# Designing an antibody against the ATP synthase epsilon chain

The starting design is an antibody Fv that sits across strands and neighbouring loops of the ATP synthase epsilon chain from Planctomycetota. All structures and binding outcomes here come from computation, with nothing measured.

Target sequence: MAQSKGIELVVVTPERQVLSQTVHSVVIPAHDGELGVLPGRASLMCELGIGQLRYSDAAGEHRLFIDGGFAQVHQNSVAVLTTRALSSGEITDDLIRGEESAESGAAARPAAQRQLAHRRVSVMRALRPTRR

Starting design: VH: QVQLVQSGAEVKKPGSSVKVSCKAFGGSISDLYLSWVRQAPGQGLEWMGRIIPMIGITNYAQKFQGRVTLIADKSTNTAYMELSSLRSEDTAVYYCAGVLIGRSWTGLTIWGQGTMVTVSS VL: DIQMTQSPSSLSASVGDRVTITCRASQGISDFLAWYQQKPEKAPKSLIYAADTLQSGVPSRFSGSGSGTDFTLTISSLQPEDFATYYCQQLSSVPRTFGGGTKVEIK

Structure prediction before any mutation:
Amino acid sequence: MAQSKGIELVVVTPERQVLSQTVHSVVIPAHDGELGVLPGRASLMCELGIGQLRYSDAAGEHRLFIDGGFAQVHQNSVAVLTTRALSSGEITDDLIRGEESAESGAAARPAAQRQLAHRRVSVMRALRPTRR
Amino acid sequence: QVQLVQSGAEVKKPGSSVKVSCKAFGGSISDLYLSWVRQAPGQGLEWMGRIIPMIGITNYAQKFQGRVTLIADKSTNTAYMELSSLRSEDTAVYYCAGVLIGRSWTGLTIWGQGTMVTVSS
Amino acid sequence: DIQMTQSPSSLSASVGDRVTITCRASQGISDFLAWYQQKPEKAPKSLIYAADTLQSGVPSRFSGSGSGTDFTLTISSLQPEDFATYYCQQLSSVPRTFGGGTKVEIK
């Protein structure tokens, strides 16, 4: 059997530890694009954008909504520190409607804030489970 | 090679607290994931909790939530496990055990020698 | 929490015997499983990680297999120094639960 490698993935918000799991792969939503975790000797601290954190285990691929923050990547260890992390099952129609209301209310705000609100809605919609 | 050396045996009364130390030699505790595992006489291994000293994150088994506190002191290169409200069933050998950051999937590869804590009237 | 069920709880064997110990997880843990050997009054020693990979210095008579929920440790030809208690541990999620142990005794 081919050797399996593990990555320790920890996802934390100010309120709770959302995830603490050994996984096979991680892709983080860095502010300037997606970053796959690679083995290395030095710590990397990177700023996160609004996007999806993807990780995989034997059950398949999993995704979390990430609302900015920072990630520390050190060898096969990833710590994600974010204000909000939501699984696809936690993203409800009510939550999206609330974010849409904030997007509409942001029309009286700077263009950058409106873009962030729009991006949250877009990422949340992409993460909702599809009907099968 | 990192080595973990624990404090000596303790005898405690019910209702008191115990604080077991675990000092690292040959490397920094900031390079480790550290777990605490206990073993009551004649019984199996019981995972109590883990600390990730580099980022200060702890995890506790539900059974010990509220009674156990894990601490890492980087300045003395020493980890501590404090267990409060001791009961006779807390009589056990307490191990600190670790693994290098980045190799957590390989299990607990570095073990302290264990600390016997006896809780009796 | 993931429960780890280890069987048998004890067994008796002779030098040269093939010994098989099983460990079952209450839910899938991929191959994130370690095996430990513990002798009386000693700290556990890591034997196997990732279900089937020997730690450095572990004799080749030890082997592991399994993925998902069902795992096996095998000692192909038991030696006198192998009489010990063996534990599995899942490393998939916190808490990092151990199996109940299997004591291997001389017959």
């Amino acid at each position: 059997m081919a050797q399996s490698k593990g990555i320790e993935l920890v996802v934390v918000t100010p309120e709770r530890q959302v995830l603490s799991q050994t996984v096979h792969s991680v892709v983080i939503p860095a502010h300037d694009g997606e970053l796959g975790v690679l083995p290395g000797r030095a710590s990397l601290m990177c700023e996160l954008g609004i996007g999806q954190l993807r990780y995989s285990d034997a059950a398949g691929e999993h995704r979390l909504f990430i609302d900015g923050g920072f990630a520390q990547v050190h060898q096969n260890s990833v710590a994600v520190l974010t204000t909000r992390a939501l699984s696809s099952g936690e993203i409800t129609d009510d939550l999206i409607r609330g974010e849409e209301s904030a997007e509409s209310g942001a029309a009286a705000r700077p263009a950058a804030q409106r873009q962030l609100a729009h991006r949250r809605v877009s990422v949340m919609r992409a993460l909702r489970p599809t009907r099968r | 090679q990192v080595q973990l050396v624990q404090s000596g045996a303790e005898v405690k009364k019910p209702g008191s607290s115990v604080k077991v130390s675990c000092k690292a030699f040959g490397g920094s505790i900031s390079d480790l994931y550290l777990s605490w595992v206990r073993q009551a006489p004649g019984q199996g291994l019981e995972w109590m909790g883990r600390i990730i000293p580099m980022i200060g994150i702890t995890n506790y088994a539900q059974k010990f939530q509220g009674r156990v506190t894990l601490i890492a002191d980087k300045s003395t290169n020493t980890a501590y496990m404090e267990l409060s409200s001791l009961r006779s069933e807390d009589t056990a050998v307490y191990y600190c055990a670790g693994v290098l950051i980045g190799r957590s999937w390989t299990g607990l590869t570095i073990w302290g020698q264990g600390t016997m804590v006896t809780v009796s009237s | 929490d993931i429960q780890m069920t280890q069987s048998p709880s004890s067994l008796s064997a002779s030098v040269g015997d093939r010994v098989t110990i099983t460990c079952r997880a209450s839910q899938g843990i991929s191959d994130f499983l370690a095996w430990y050997q513990q002798k009386p009054e000693k700290a556990p020693k890591s034997l196997i990680y990732a279900a089937d990979t020997l730690q450095s210095g572990v004799p080749s008579r030890f082997s592991g297999s399994g993925s998902g929920t069902d795992f096996t440790l095998t000692i192909s030809s038991l030696q006198p120094e192998d009489f010990a208690t063996y534990y599995c541990q899942q490393l998939s999620s916190v808490p990092r639960t151990f199996g109940g142990g299997t004591k291997v005794e001389i017959k």

Numbering is sequential along each chain. Heavy-chain Arg50 and light-chain Arg96 form salt bridges with target Glu8, which heavy-chain Tyr33 and Ser104 also contact. CDR-H2 reaches target Val10, Val12 and Gln17, while CDR-H3 touches the stretches from Ser4 to Gly6 and His74 to Ser77. The light chain lies along target Thr22 to His24. Each new design is made from, and compared with, the best design so far.

1. Heavy-chain Thr58, in CDR-H2, makes a backbone hydrogen bond to target Gln17. Is T58A an upgrade? Prediction: no, more of a sidegrade, and it is not kept. Alanine only grazes Gln17, suggesting that neither this bond nor the threonine side chain contributes much.

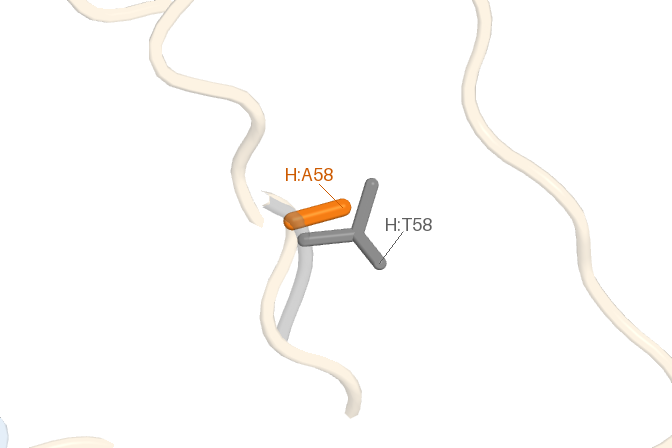
Heavy-chain T58A has no target residue near enough to draw; close-ups show old side chains in gray, new ones in orange and target residues in blue. Only one of the repeated predictions is pictured each time, with dashes for its possible hydrogen bonds; the text goes by what most predictions agree on, which may be fewer bonds.

2. Light-chain Leu91, in CDR-L3, makes a backbone hydrogen bond to target Thr22. What verdict would you give L91Y? Prediction: very unfavourable; binding drops sharply, so leucine stays. No reliable pose emerges. The larger ring may distort the loop that lines up with Thr22.

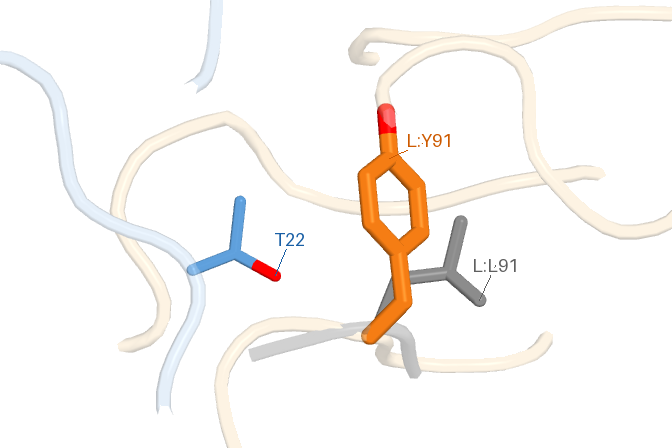
Light-chain L91Y is shown with target Thr22.

3. What happens to affinity when heavy-chain Thr58, the backbone partner of target Gln17, undergoes T58Y? Prediction: affinity falls, and the change is dropped. The binder's placement becomes uncertain. Since alanine is tolerated, bulk is a plausible cause.

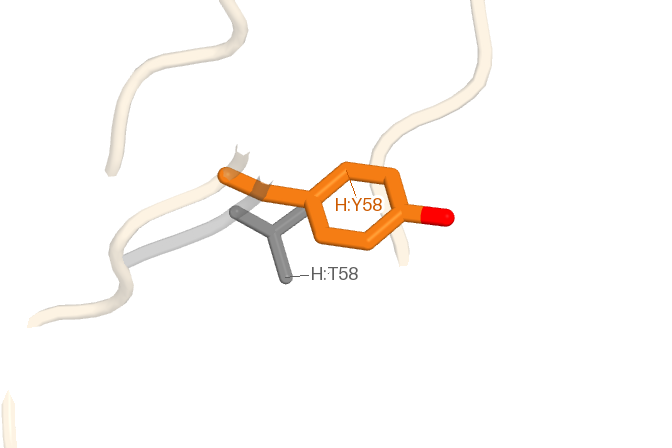
Heavy-chain T58Y is shown with no target residue close enough to include.

4. Light-chain Ser93, in CDR-L3, just brushes target Ser20. Characterise the binding outcome of S93Y. Prediction: improved binding, making this the best design so far. Tyrosine packs against target Gln21, probably because its broad ring covers surface that serine cannot reach.

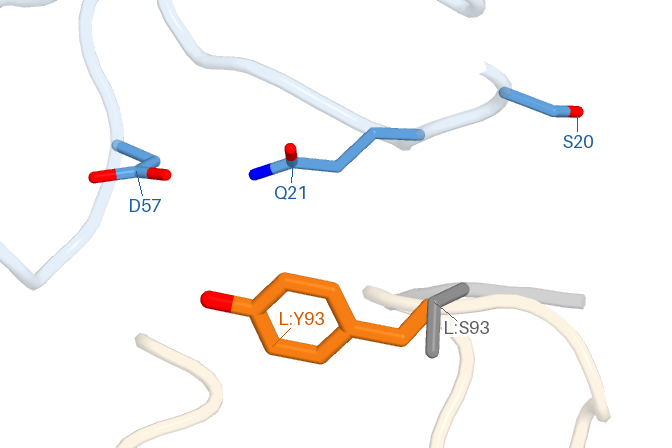
Light-chain S93Y is shown with target Ser20, Gln21 and Asp57.

5. Heavy-chain Asn59 hydrogen-bonds to target Gln17, light-chain Ser30 does so to target His24, and light-chain Arg96 pairs with target Glu8. Are heavy-chain N59I and light-chain S30N and R96G together an upgrade? Prediction: no, a large downgrade, and all are discarded. The complex has no dependable pose. Isoleucine has no side-chain hydrogen-bonding group and glycine cannot form the salt bridge, but the changes cannot be judged separately.

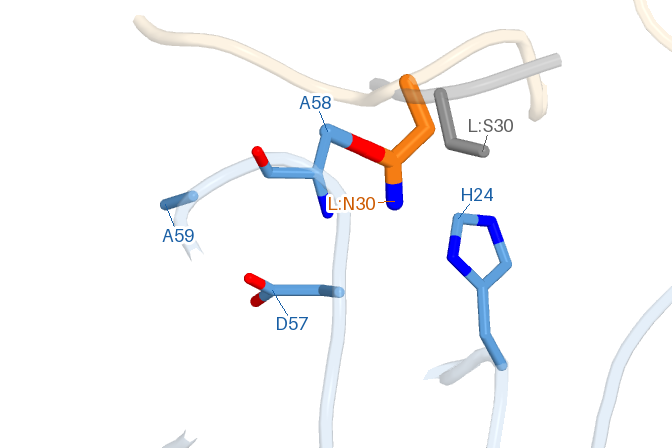
Light-chain S30N is shown with target His24, Asp57, Ala58 and Ala59.

6. In the heavy chain, Met54 skims target Gln72, Ile101 rests on target His74, and Trp105 lies against target Lys5 and Gly6, hydrogen-bonding to the Gly6 backbone. What verdict would you give M54L, I101L and W105F together? Prediction: unfavourable; binding goes down, and none is kept. Leu54 makes no lasting contact, while Leu101 and Phe105 preserve the packing. Light-chain Ser30 gains contact with target Ala58, but heavy-chain Thr58 loses its bond to Gln17. Phenylalanine lacks the ring NH for bonding to Gly6, which may be part of the cost.

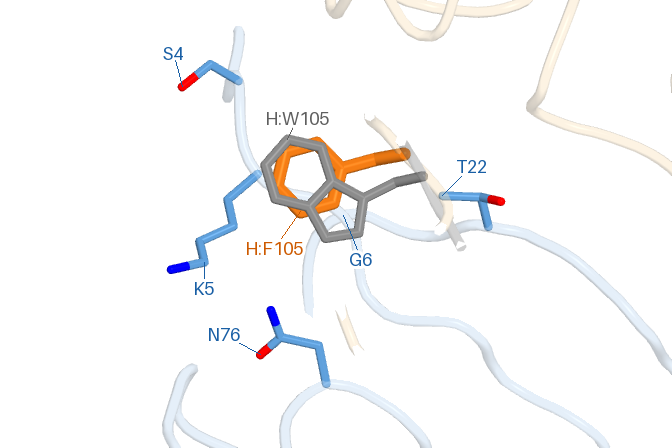
Heavy-chain W105F is shown with target Ser4, Lys5, Gly6, Thr22 and Asn76.

7. Light-chain Phe32, in CDR-L1, covers target Gly6, Thr22, Val23 and His24. What happens to affinity with F32S? Prediction: affinity falls steeply, so phenylalanine stays. The binder cannot be placed with confidence. Small, polar serine probably leaves a gap where the ring spanned separate stretches of the target.

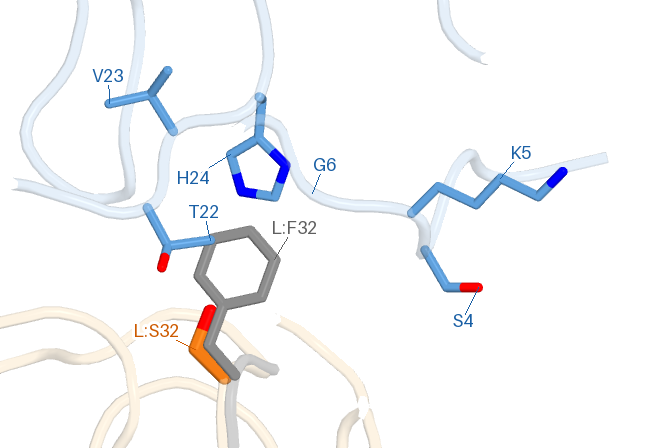
Light-chain F32S, overlaid on the earlier design's pose, is shown with target Ser4 to Gly6 and Thr22 to His24.

8. Heavy-chain Ile55, in CDR-H2, makes only glancing contact with target Gln72 and Ala79. Characterise the binding outcome of I55W. Prediction: improved binding, and this becomes the best design so far. Tryptophan hydrogen-bonds to Gln72 and lies over target Ser77, Val78 and Ala79. Heavy-chain Ile101 gains packing with target Gln75, while heavy-chain Ile57 loses target Val12. A large, flat ring with a hydrogen-bond donor seems to suit this partly polar strand surface.

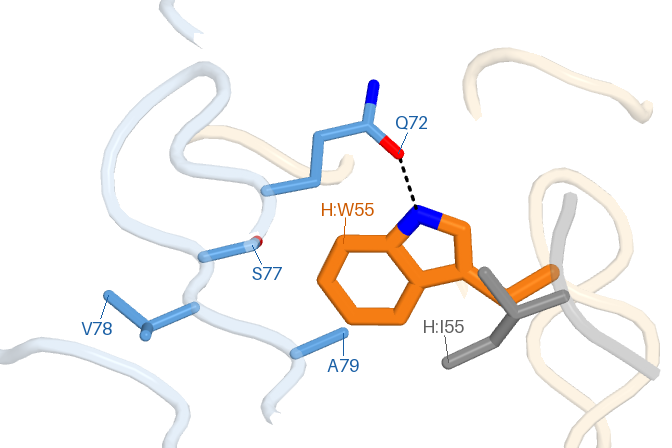
Heavy-chain I55W is shown with target Gln72, Ser77, Val78 and Ala79.

9. Heavy-chain Arg50, in CDR-H2, forms a salt bridge with target Glu8 and a hydrogen bond with target Ser20. Is R50Y an upgrade? Prediction: no, a downgrade, so it is set aside. Tyrosine bonds to target Gln17 and Ser20 but gives up the charge pair. Heavy-chain Ile101 loses its contacts with target Gln75 and Ser77, and light-chain Arg96 its bond to target Thr22. Heavy-chain Asn59 gains packing on Gln17 and heavy-chain Gly102 a bond to Ser77, apparently too little compensation in this setting.

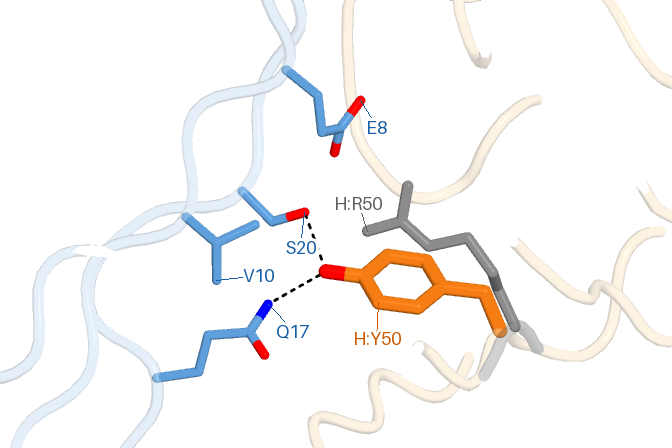
Heavy-chain R50Y is shown with target Glu8, Val10, Gln17 and Ser20.

10. Heavy-chain Trp55 contacts target Gln72 and Ser77 to Ala79. Light-chain Ser92 bonds backbone to backbone with target Thr22, and light-chain Arg96 holds target Glu8 and Thr22. What verdict would you give heavy-chain W55L with light-chain S92D and R96Q? Prediction: very unfavourable; binding drops greatly, and the set is rejected. No convincing pose is found. Losing the ring, removing a positive charge beside Glu8 and adding a negative one to CDR-L3 could each contribute.

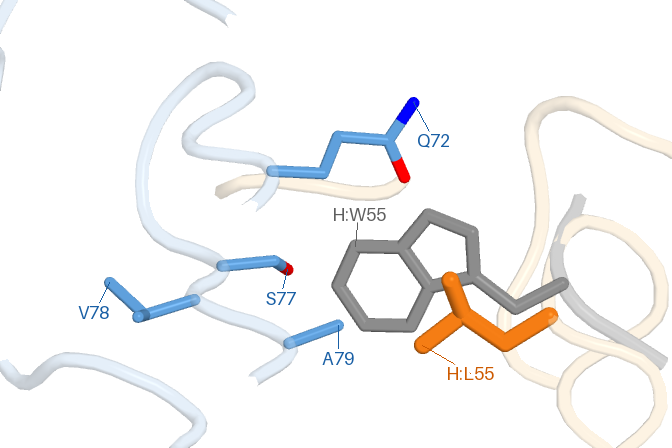
Heavy-chain W55L is shown with target Gln72, Ser77, Val78 and Ala79.

11. Heavy-chain Ile57 touches target Val10, light-chain Phe32 covers target Gly6 and Thr22 to His24, and light-chain Tyr93 rests on target Gln21. What happens to affinity with heavy-chain I57V and light-chain F32Y and Y93H? Prediction: affinity falls, and none is carried forward. Val57 and His93 keep their partners. Tyr32 adds a bond to the target Lys5 backbone but loses Val23, and heavy-chain Ile101 loses its contacts with target Gln75 and Ser77. Smaller side chains at 57 and 93 may pack less fully, though the contacts single out no cause.

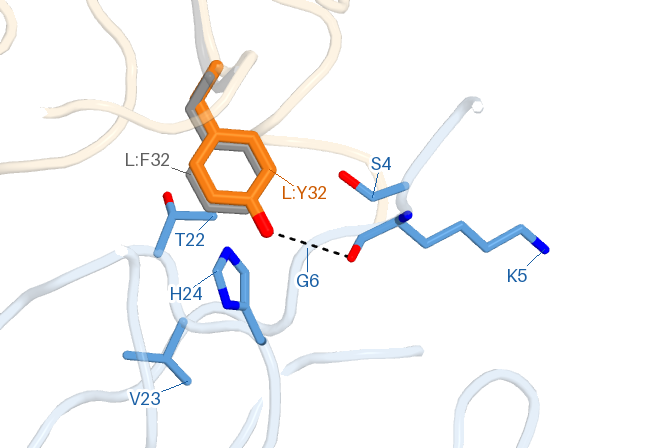
Light-chain F32Y is shown with target Ser4 to Gly6 and Thr22 to His24.

12. Heavy-chain Trp105 lies against target Lys5 and Gly6, light-chain Phe32 spans target Gly6 and Thr22 to His24, and light-chain Arg96 engages target Glu8 and Thr22. Characterise the binding outcome of heavy-chain W105Q with light-chain F32Y and R96Y. Prediction: severely impaired binding, so all are dropped. The pose is unresolved. Tyr32 allows a pose in design 11, which casts more suspicion on the loss of the tryptophan or arginine.

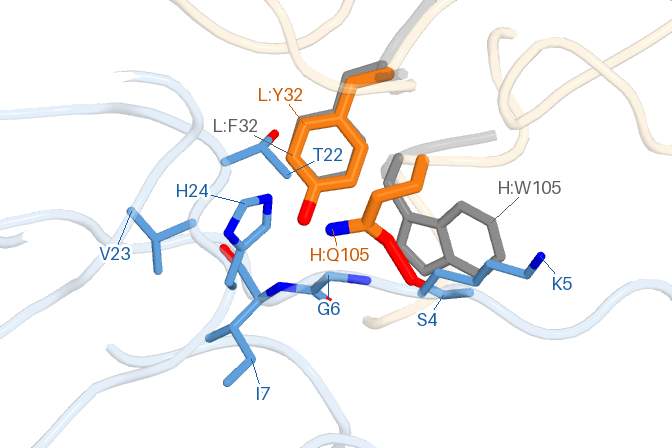
Light-chain F32Y and heavy-chain W105Q are shown with target Ser4 to Ile7 and Thr22 to His24.

13. Heavy-chain Ile101, in CDR-H3, packs against target Gln75 and makes a backbone hydrogen bond to target Ser77. Is I101L alone an upgrade? Prediction: no, a sidegrade, and it is not adopted. Leucine only brushes target His74, Gln75 and Ser77, so the exact branching here seems to matter little.

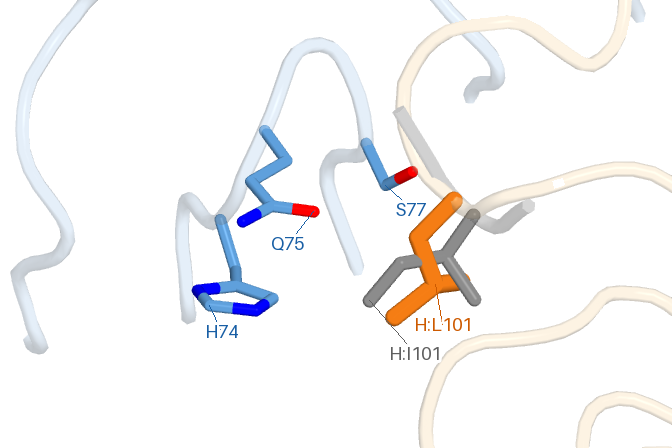
Heavy-chain I101L is shown with target His74, Gln75 and Ser77.

14. Heavy-chain Thr58 bonds to target Gln17, light-chain Ser30 contacts target His24 and Ala58, and light-chain Tyr93 lies on target Gln21. What verdict would you give heavy-chain T58Y with light-chain S30V and Y93S? Prediction: very unfavourable; binding falls heavily, and nothing is kept. No trustworthy pose results. The set repeats the setback of design 3, undoes the gain of design 4 and removes the hydroxyl beside His24, so the costs may accumulate.

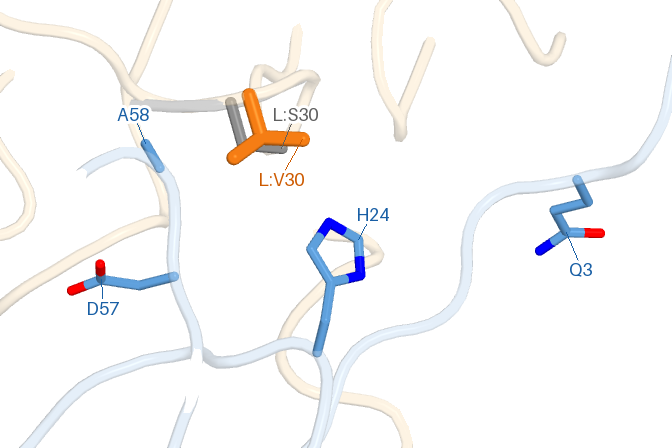
Light-chain S30V is shown with target Gln3, His24, Asp57 and Ala58.

15. In the heavy chain, Arg50 engages target Glu8 and Ser20, Met54 now packs against target His74, and Ile101 contacts target Gln75 and Ser77. What happens to affinity with R50Y, M54F and I101L together? Prediction: affinity rises, and all are kept. Tyr50 retains the Ser20 bond without the salt bridge, Phe54 rests on His74, and Leu101 packs against Gln75 and Ser77. Heavy-chain Trp55 also reaches His74, and heavy-chain Gly102 bonds to the Gln75 backbone. Heavy-chain Tyr33 loses its bond to Ser77, and light-chain Phe32 loses target Val23. Separately, R50Y is a setback and I101L neutral, so aromatic packing around His74 may explain the gain, although M54F is never tried alone.

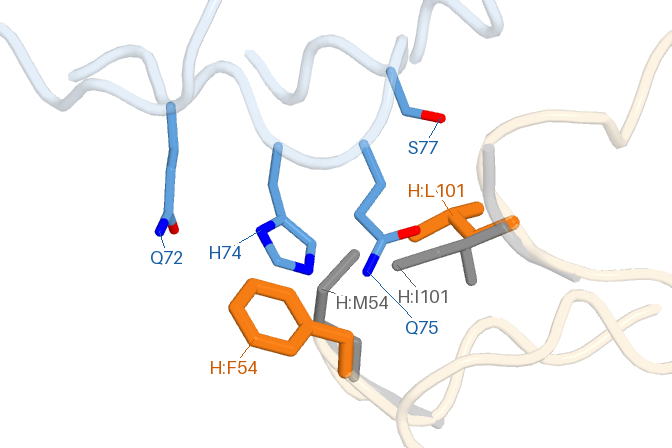
Heavy-chain I101L and M54F are shown with target Gln72, His74, Gln75 and Ser77.

Design 15 is the best overall, carrying heavy-chain R50Y, M54F, I55W and I101L and light-chain S93Y. It has a confidently modelled interface and is predicted to bind far better than the start.

Final design: VH: QVQLVQSGAEVKKPGSSVKVSCKAFGGSISDLYLSWVRQAPGQGLEWMGYIIPFWGITNYAQKFQGRVTLIADKSTNTAYMELSSLRSEDTAVYYCAGVLLGRSWTGLTIWGQGTMVTVSS VL: DIQMTQSPSSLSASVGDRVTITCRASQGISDFLAWYQQKPEKAPKSLIYAADTLQSGVPSRFSGSGSGTDFTLTISSLQPEDFATYYCQQLSYVPRTFGGGTKVEIK

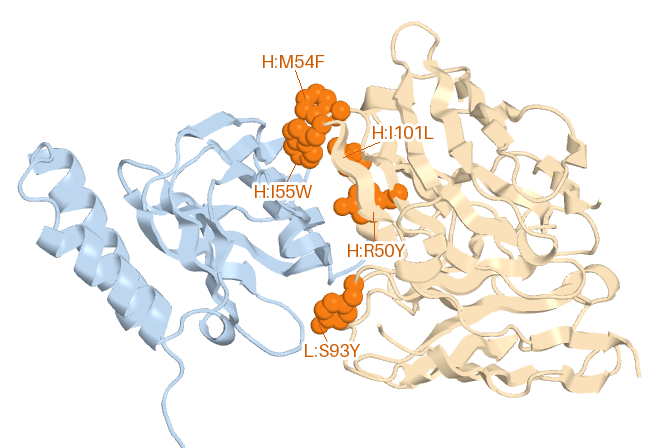
The final complex shows the target in pale blue, the binder in pale orange and side chains that differ from the start as orange spheres.

For this target, the predictions favor aromatic rings laid over its strand surfaces. The clearest cases are heavy-chain Trp55 over target Gln72 and Ser77 to Ala79, light-chain Tyr93 on target Gln21, and light-chain Phe32 between target Gly6 and His24. Heavy-chain Phe54 on target His74 and heavy-chain Trp105 on target Lys5 and Gly6 are supported only by combined changes.

They also favor keeping light-chain Arg96 paired with target Glu8: every design replacing it fares far worse, though always with other changes. Heavy-chain position 50 can give up its charge for tyrosine in the company of Phe54 and Leu101, and position 101 accepts isoleucine or leucine. Polar side chains at heavy-chain 59 and light-chain 30 suit target Gln17 and His24, though neither is tested alone.

Avoid tyrosine at light-chain 91 and heavy-chain 58, serine at light-chain 32, and heavy-chain R50Y by itself. The predictions favor added bulk where a side chain barely reaches the target, and caution where the binder's backbone already bonds to it.